Biochemist: An arginine stands on a loop of our target, the chemotaxis coupling protein CheW from Desulfurella, at a site built mostly of strands.

The target sequence is: MQDADYTQAVGFNLENETYGIDILNVSEIIKPINITFIPNTQDFVLGVINLRGKIIPTVDLNKKFFDKFKDITQDSRIIVVSMQENTVGFLVDNIKKIYNIDKESIENSPETVNENVQKYIKGVGKLDEALIILLDVDTILKEGGYKS

The starting minibinder, 73 residues long, is: PDYTLKGVQKLAKESKNLKDFIKKAKELGYVPVFEAEDGENKSFFVFPPEGDDIYLIEAKNGKIYSAKNEKDQ

In silico complex, binder last:
Amino acid sequence: MQDADYTQAVGFNLENETYGIDILNVSEIIKPINITFIPNTQDFVLGVINLRGKIIPTVDLNKKFFDKFKDITQDSRIIVVSMQENTVGFLVDNIKKIYNIDKESIENSPETVNENVQKYIKGVGKLDEALIILLDVDTILKEGGYKS
Amino acid sequence: PDYTLKGVQKLAKESKNLKDFIKKAKELGYVPVFEAEDGENKSFFVFPPEGDDIYLIEAKNGKIYSAKNEKDQ
């Protein structure tokens, strides 16, 4: 990989803000499929999905970050994220596009970013017309206890 | 390069198979992301380097049979 000056992120919406996940952590982007409820999980864990025999916990990021339930629509997607041995699905409102972000343009989260999300932010990247909030997937995975 | 639907459809027609399409698409700045696999069928979301379109490329046995704009469907 020879693009050391740029990072690519999958852009998506939560609550009318643009968020991003490093493309290197994304294994798949799928339409929502049947989610099987698991008892005694945190309320932002919707359940599991079965991807070709692999059981993957699925997290509703709207619930996790904003304590709000949002209906699944035709625009909704599950971003399947993998880090080492951990795999999790993130339910998001839609997929926007892949953003190419100059690594030197990435700054610390400004104070105006939602406090409930700040601990999961890797940084904030600049786009032509807006900002993209880059999520720290590793921190989200560790806090949620998605090891299995 | 033409990053519209017509452009990606032309690239699909010019490609020998899905693997060749993915290689060429990456060279042109597209970002393919795996979407689904069901037996002989594979599909990828294909993101152009500019604009807000998302293309869905579908193949059976490595042969592309569909290239469409996901947001127009």

How do we judge changes to it?

Structural biologist: Each candidate is compared with the parent, the best design so far. The complexes are computer models, so both the structures and the binding outcomes are predicted rather than measured.

Biochemist: What does F47H do, in the binder's second strand?

Structural biologist: It gives a predicted loss. Histidine keeps a flat ring but is smaller and more polar than phenylalanine, so the position may prefer a hydrophobic side chain. That is only an inference, because neither this candidate nor the starting design can be placed reliably on the target.

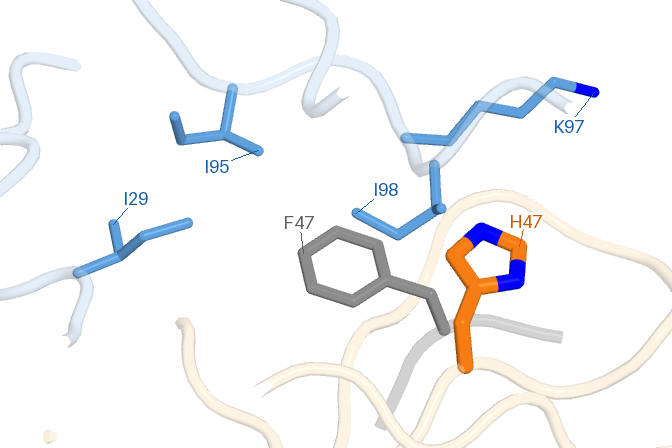
F47H beside target I29, I95, K97 and I98, with the old side chain in gray, the new one in orange and target residues in blue. The close-ups each come from a single predicted structure, whose polar contacts are dashed; a bond that most other predictions lack is treated as absent in the text.

Biochemist: And D20E, in the binder's second helix?

Structural biologist: The prediction is essentially unchanged. Glutamate keeps the negative charge and adds one methylene group of reach. The binder's placement stays uncertain, and the change is not kept.

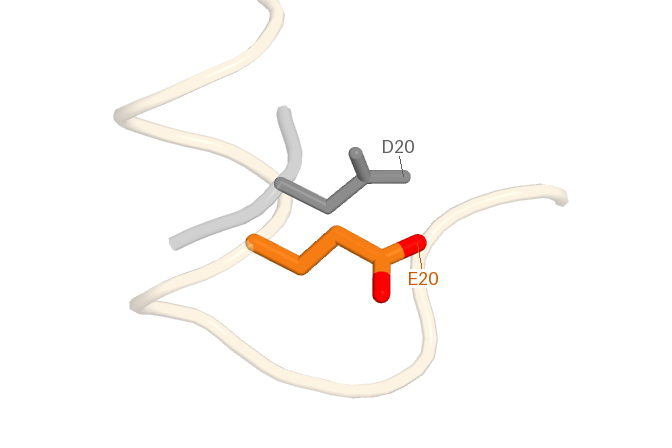
D20E, with no target residue near enough to be drawn.

Biochemist: How does V31L fare in its first strand?

Structural biologist: That is a predicted loss. Leucine is still hydrophobic, but it is longer and lacks the branch near the backbone that suits valine to strands. Without a trustworthy complex, I can't say whether either difference is responsible.

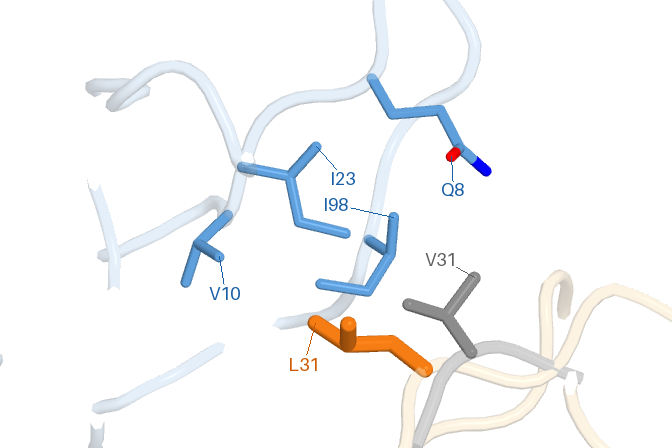
V31L with target Q8, V10, I23 and I98.

Biochemist: What about D52Y, in a binder loop?

Structural biologist: A loss is predicted here too. A small, negatively charged side chain becomes a bulky, neutral aromatic one. Neither version settles convincingly on CheW, so no particular contact accounts for the result.

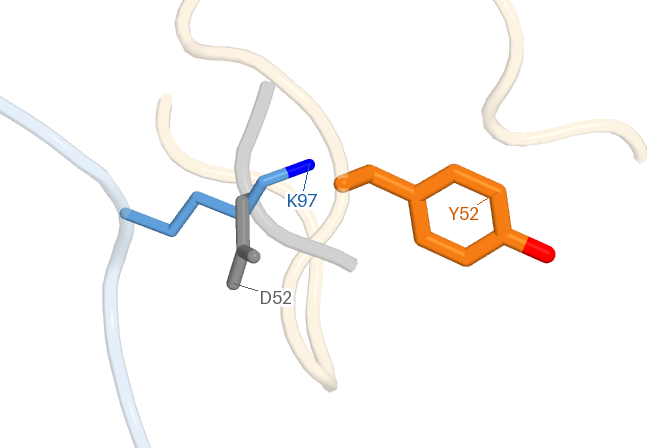
D52Y near target K97, with the old binder superimposed on the new pose.

Biochemist: Suppose the change is K71W, also in a loop.

Structural biologist: The candidate shows a predicted loss. It trades a flexible, positively charged side chain for a large, rigid ring system. The binding arrangement remains unresolved, and so does the cause.

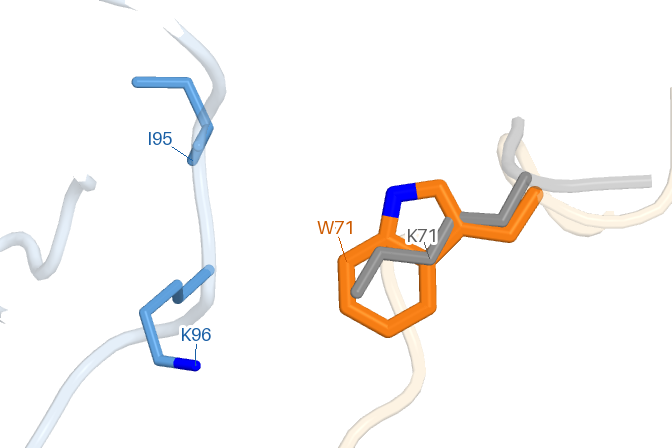
K71W alongside target I95 and K96.

Biochemist: And next door, E70Q?

Structural biologist: It comes out as a predicted loss. Glutamine is nearly the same shape as glutamate but neutral, which suggests that the charge is useful in this binder loop. There is no dependable complex here to identify a partner for it.

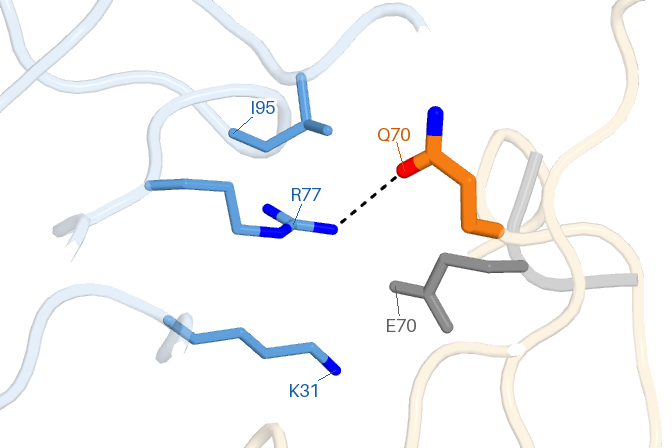
E70Q with target K31, R77 and I95.

Biochemist: Back in the first strand, what comes of V31S?

Structural biologist: Another predicted loss, again with no reliable placement. Both the small, polar serine and the larger leucine fall short, so valine's size and shape may matter along with its hydrophobicity. The starting design is still the parent.

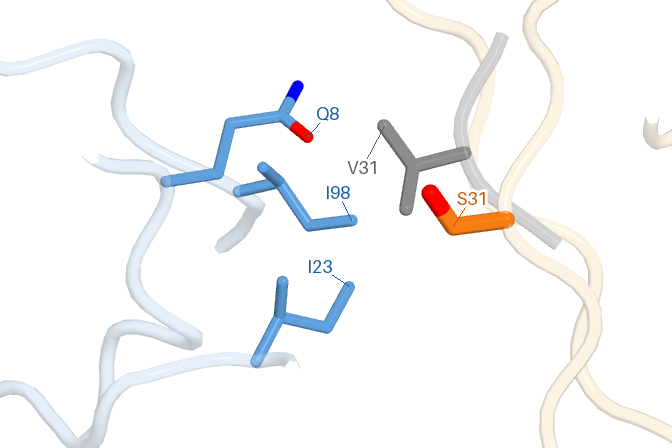
V31S beside target Q8, I23 and I98.

Biochemist: Further along that strand, what does E35H do?

Structural biologist: It brings a large predicted gain and becomes the parent. The binder now has a well-defined position on CheW, where its H35 hydrogen-bonds to the backbone of target I29 and rests against target I30. Histidine offers hydrogen-bonding nitrogens on a compact ring, which plausibly suits a spot where a polar backbone lies beside a hydrophobic side chain.

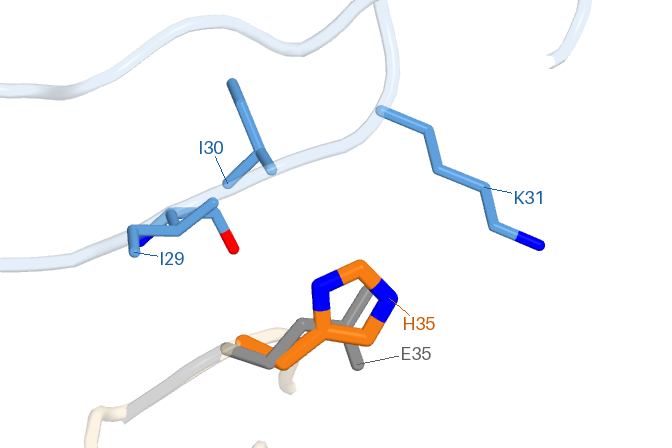
E35H with target I29, I30 and K31.

Biochemist: With that histidine in place, how does F47V compare?

Structural biologist: The predicted loss is large. In the parent, binder F47 lies against target I29, I95, K97 and I98, a patch formed by isoleucines and a lysine's long hydrocarbon stem. With valine, the complex becomes uncertain again. Valine is probably too short to cover the patch, while the earlier histidine may be too polar for it.

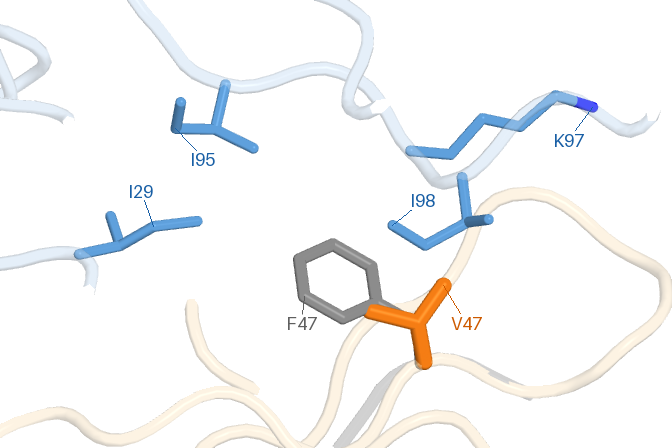
F47V among target I29, I95, K97 and I98, with the variant superimposed on the earlier design's pose.

Biochemist: What happens with a different ring at binder position 35, H35Y?

Structural biologist: A large predicted loss follows. The parent's histidine bonds to the target's I29 backbone and touches I30, whereas the tyrosine version has no clear position on the target. Tyrosine's polar group sits much farther out, so it probably cannot reproduce that geometry.

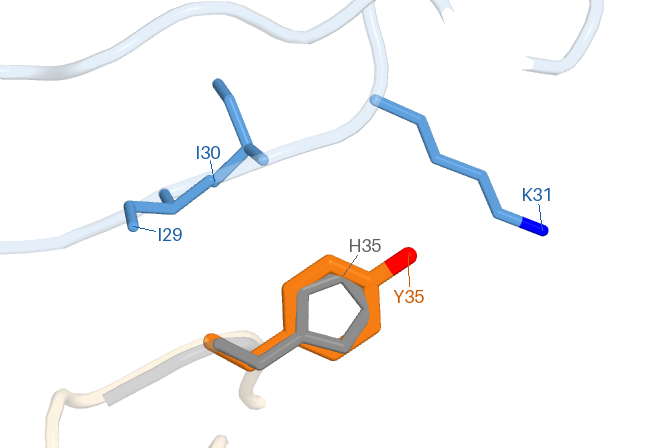
H35Y beside target I29, I30 and K31.

Biochemist: And F45D, in the second strand?

Structural biologist: That also gives a large predicted loss. Binder F45 leans on target I29, and with aspartate there the model no longer places the binder reliably. A likely reason is that a carboxylate pressed against isoleucine would shed water without finding a polar partner.

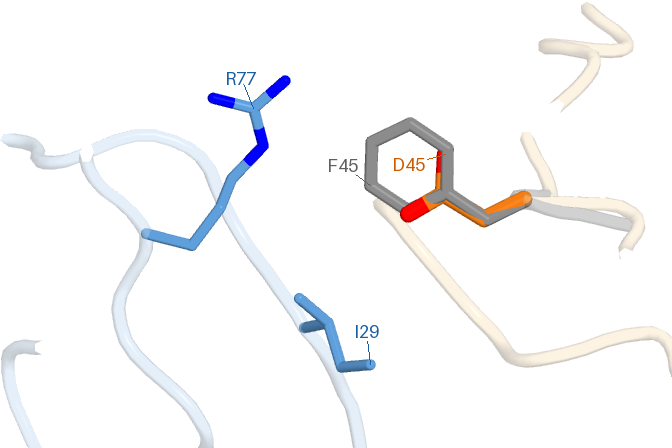
F45D with target I29 and R77.

Biochemist: How about F34K, in the first strand?

Structural biologist: This one yields a large predicted gain, so the parent now carries F34K+E35H. The phenylalanine touches target E28 and R52, and its backbone hydrogen-bonds to that of target I29. Lysine keeps the backbone bond and the E28 contact. Elsewhere, binder E37 now lies against target R52 and forms a salt bridge with it, and binder Q73 gains a hydrogen bond to target K31.

Biochemist: How does a lysine get along with that arginine?

Structural biologist: Their positive charges sit close together, which is normally unfavorable. My inference is that removing the ring lets target R52 pair with binder E37, and that the new contacts outweigh the repulsion.

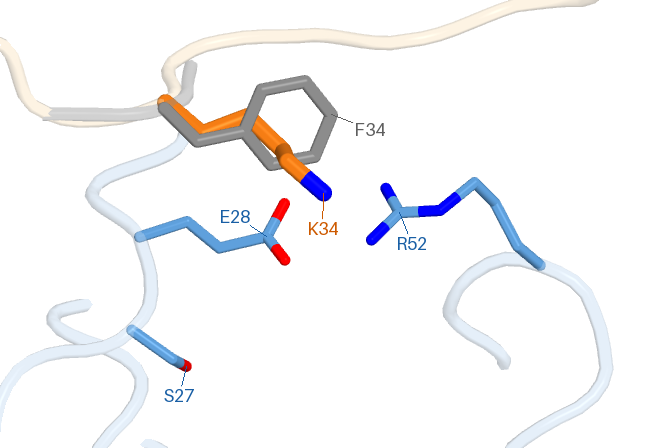
F34K near target S27, E28 and R52.

Biochemist: What does E37S do on the same strand?

Structural biologist: It produces a large predicted loss. The glutamate's salt bridge to target R52 disappears, and serine only grazes the arginine. Being short and neutral, it seems to offer neither the reach nor the charge for that pairing.

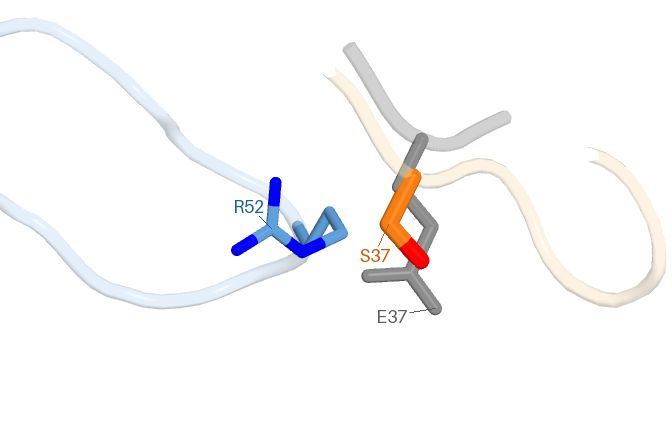
E37S beside target R52.

Biochemist: And a bigger side chain there, E37Y?

Structural biologist: Again the predicted loss is large. Tyrosine still lies against target R52, but it cannot make the salt bridge. Binder K34 is no longer close to that arginine's charge, yet this does not rescue the candidate. Taken with serine, it suggests that the position needs a negative charge and that contact alone is insufficient.

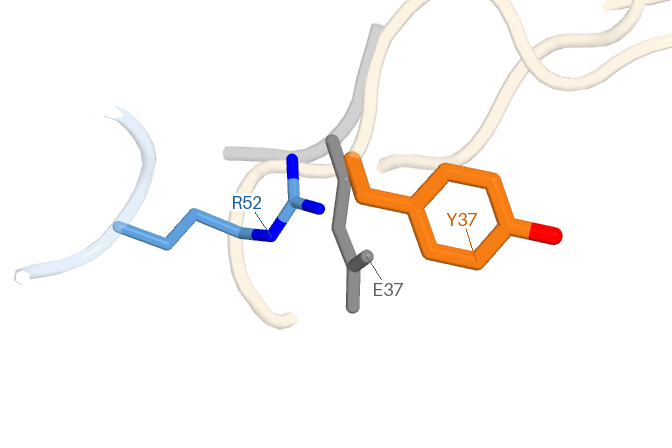
E37Y beside target R52.

Biochemist: What if H35E restores the starting glutamate in this parent?

Structural biologist: The result is a predicted loss. Glutamate gives up the hydrogen bond to the target's I29 backbone and only brushes I29, I30 and K31. Binder Q73 also loses both its hydrogen bond and its packing with target K31. Histidine therefore appears to remain useful with binder K34 present.

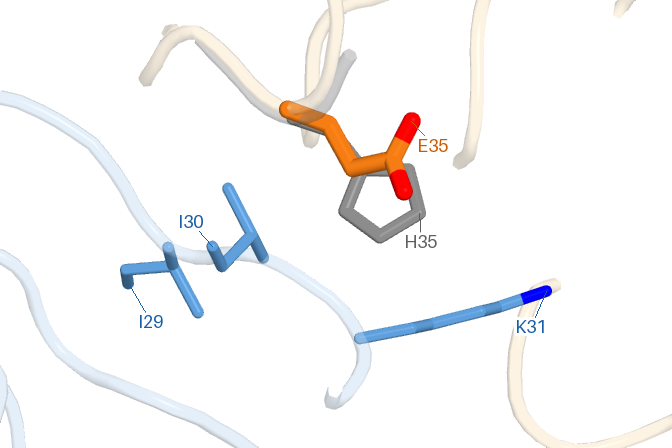
H35E with target I29, I30 and K31.

Biochemist: How does D52Y fare in this background?

Structural biologist: It leads to a large predicted loss. In the parent, the binder's loop residue D52 forms a salt bridge with target K97. Tyrosine hardly meets that lysine, and the hydrogen bond from binder Q73 to target K31 goes too. The missing charge pair is the likeliest explanation, and the direction agrees with the same change in the starting design.

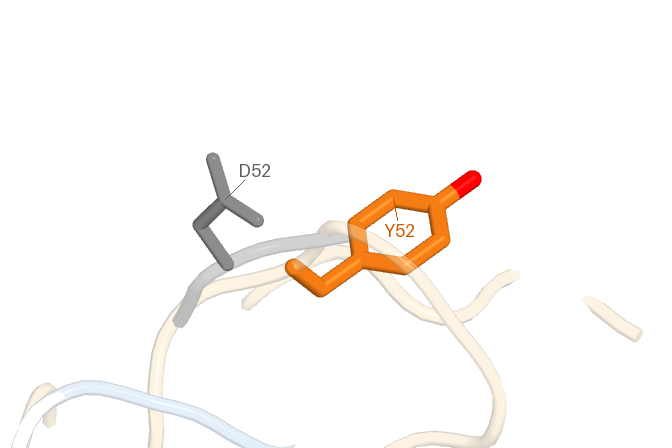
D52Y with the old binder superimposed on the new pose and no target residue near enough to be drawn.

Biochemist: What about F45L, in the second strand?

Structural biologist: A gain is predicted, and the change joins F34K+E35H in the parent. Leucine sits against target I29 just as phenylalanine does, while binder Q73 loses its hydrogen bond to target K31, so the contacts don't explain the improvement. Leucine may simply fit better while keeping the hydrophobic character that aspartate lacks.

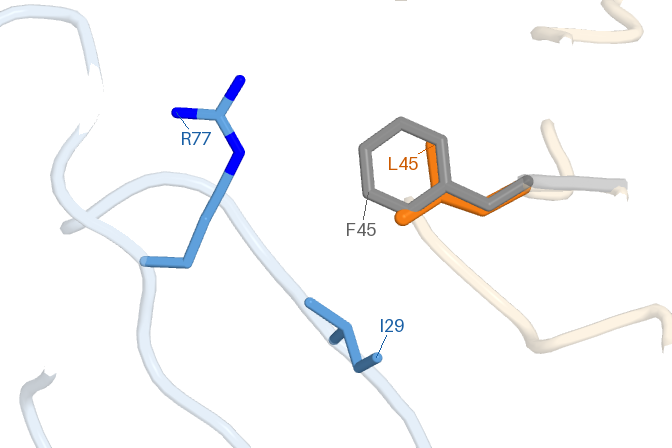
F45L with target I29 and R77.

Biochemist: With that leucine present, what does H35Y do?

Structural biologist: It gives a large predicted loss, and histidine stays. This time tyrosine does settle against target I29 and I30, but the hydrogen bond to the I29 backbone is absent. Packing apparently cannot substitute for that bond.

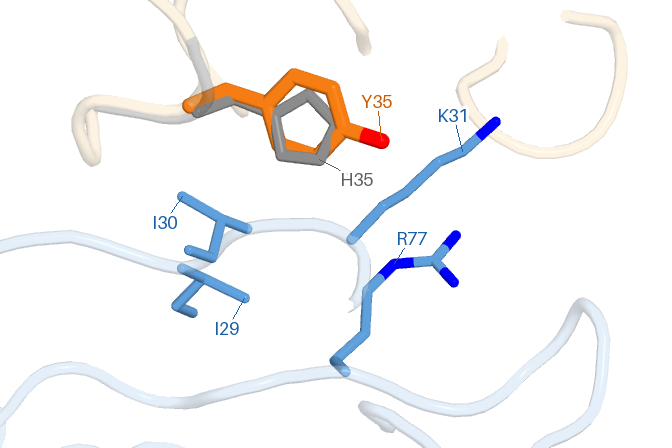
H35Y among target I29, I30, K31 and R77.

Biochemist: Which design is best overall?

Structural biologist: The one carrying F34K+E35H+F45L, which has a confidently modelled interface and a large predicted gain over the start.

Its sequence is: PDYTLKGVQKLAKESKNLKDFIKKAKELGYVPVKHAEDGENKSFLVFPPEGDDIYLIEAKNGKIYSAKNEKDQ

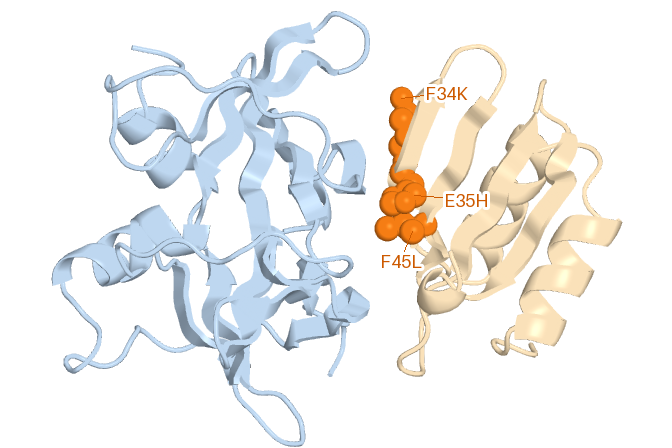
The whole final complex, with the target in pale blue, the binder in pale orange and the side chains that differ from the start as orange spheres.

Biochemist: So what does this target want from a binder?

Structural biologist: The predictions favor a binder strand that hydrogen-bonds to the target's backbone at I29, through the backbone of binder position 34 and the side chain of H35. Lysine is preferred to phenylalanine at 34, possibly because of the contacts it allows elsewhere.

They also favor hydrophobic cover for the target's isoleucines. Binder F47 spans target I29, I95, K97 and I98, binder L45 meets target I29, and binder V31 meets target I23 and I98. Binder V33, I54 and Q73 add packing in the model, though no candidate changes them.

Around that core, acidic binder residues pair with basic target residues: E37 with R52, D52 with K97, and E70 with R77. The support is strongest for the first two, since binder E70 is changed only in a design whose placement is uncertain.

Biochemist: And what should a designer avoid?

Structural biologist: On the binder, the predictions disfavor replacing those acids with neutral residues, making position 47 smaller or more polar, putting aspartate at 45, and exchanging valine at 31 for leucine or serine. At 35 they disfavor both tyrosine and glutamate, preferring a compact histidine that can pack against the target and hydrogen-bond to its backbone at once.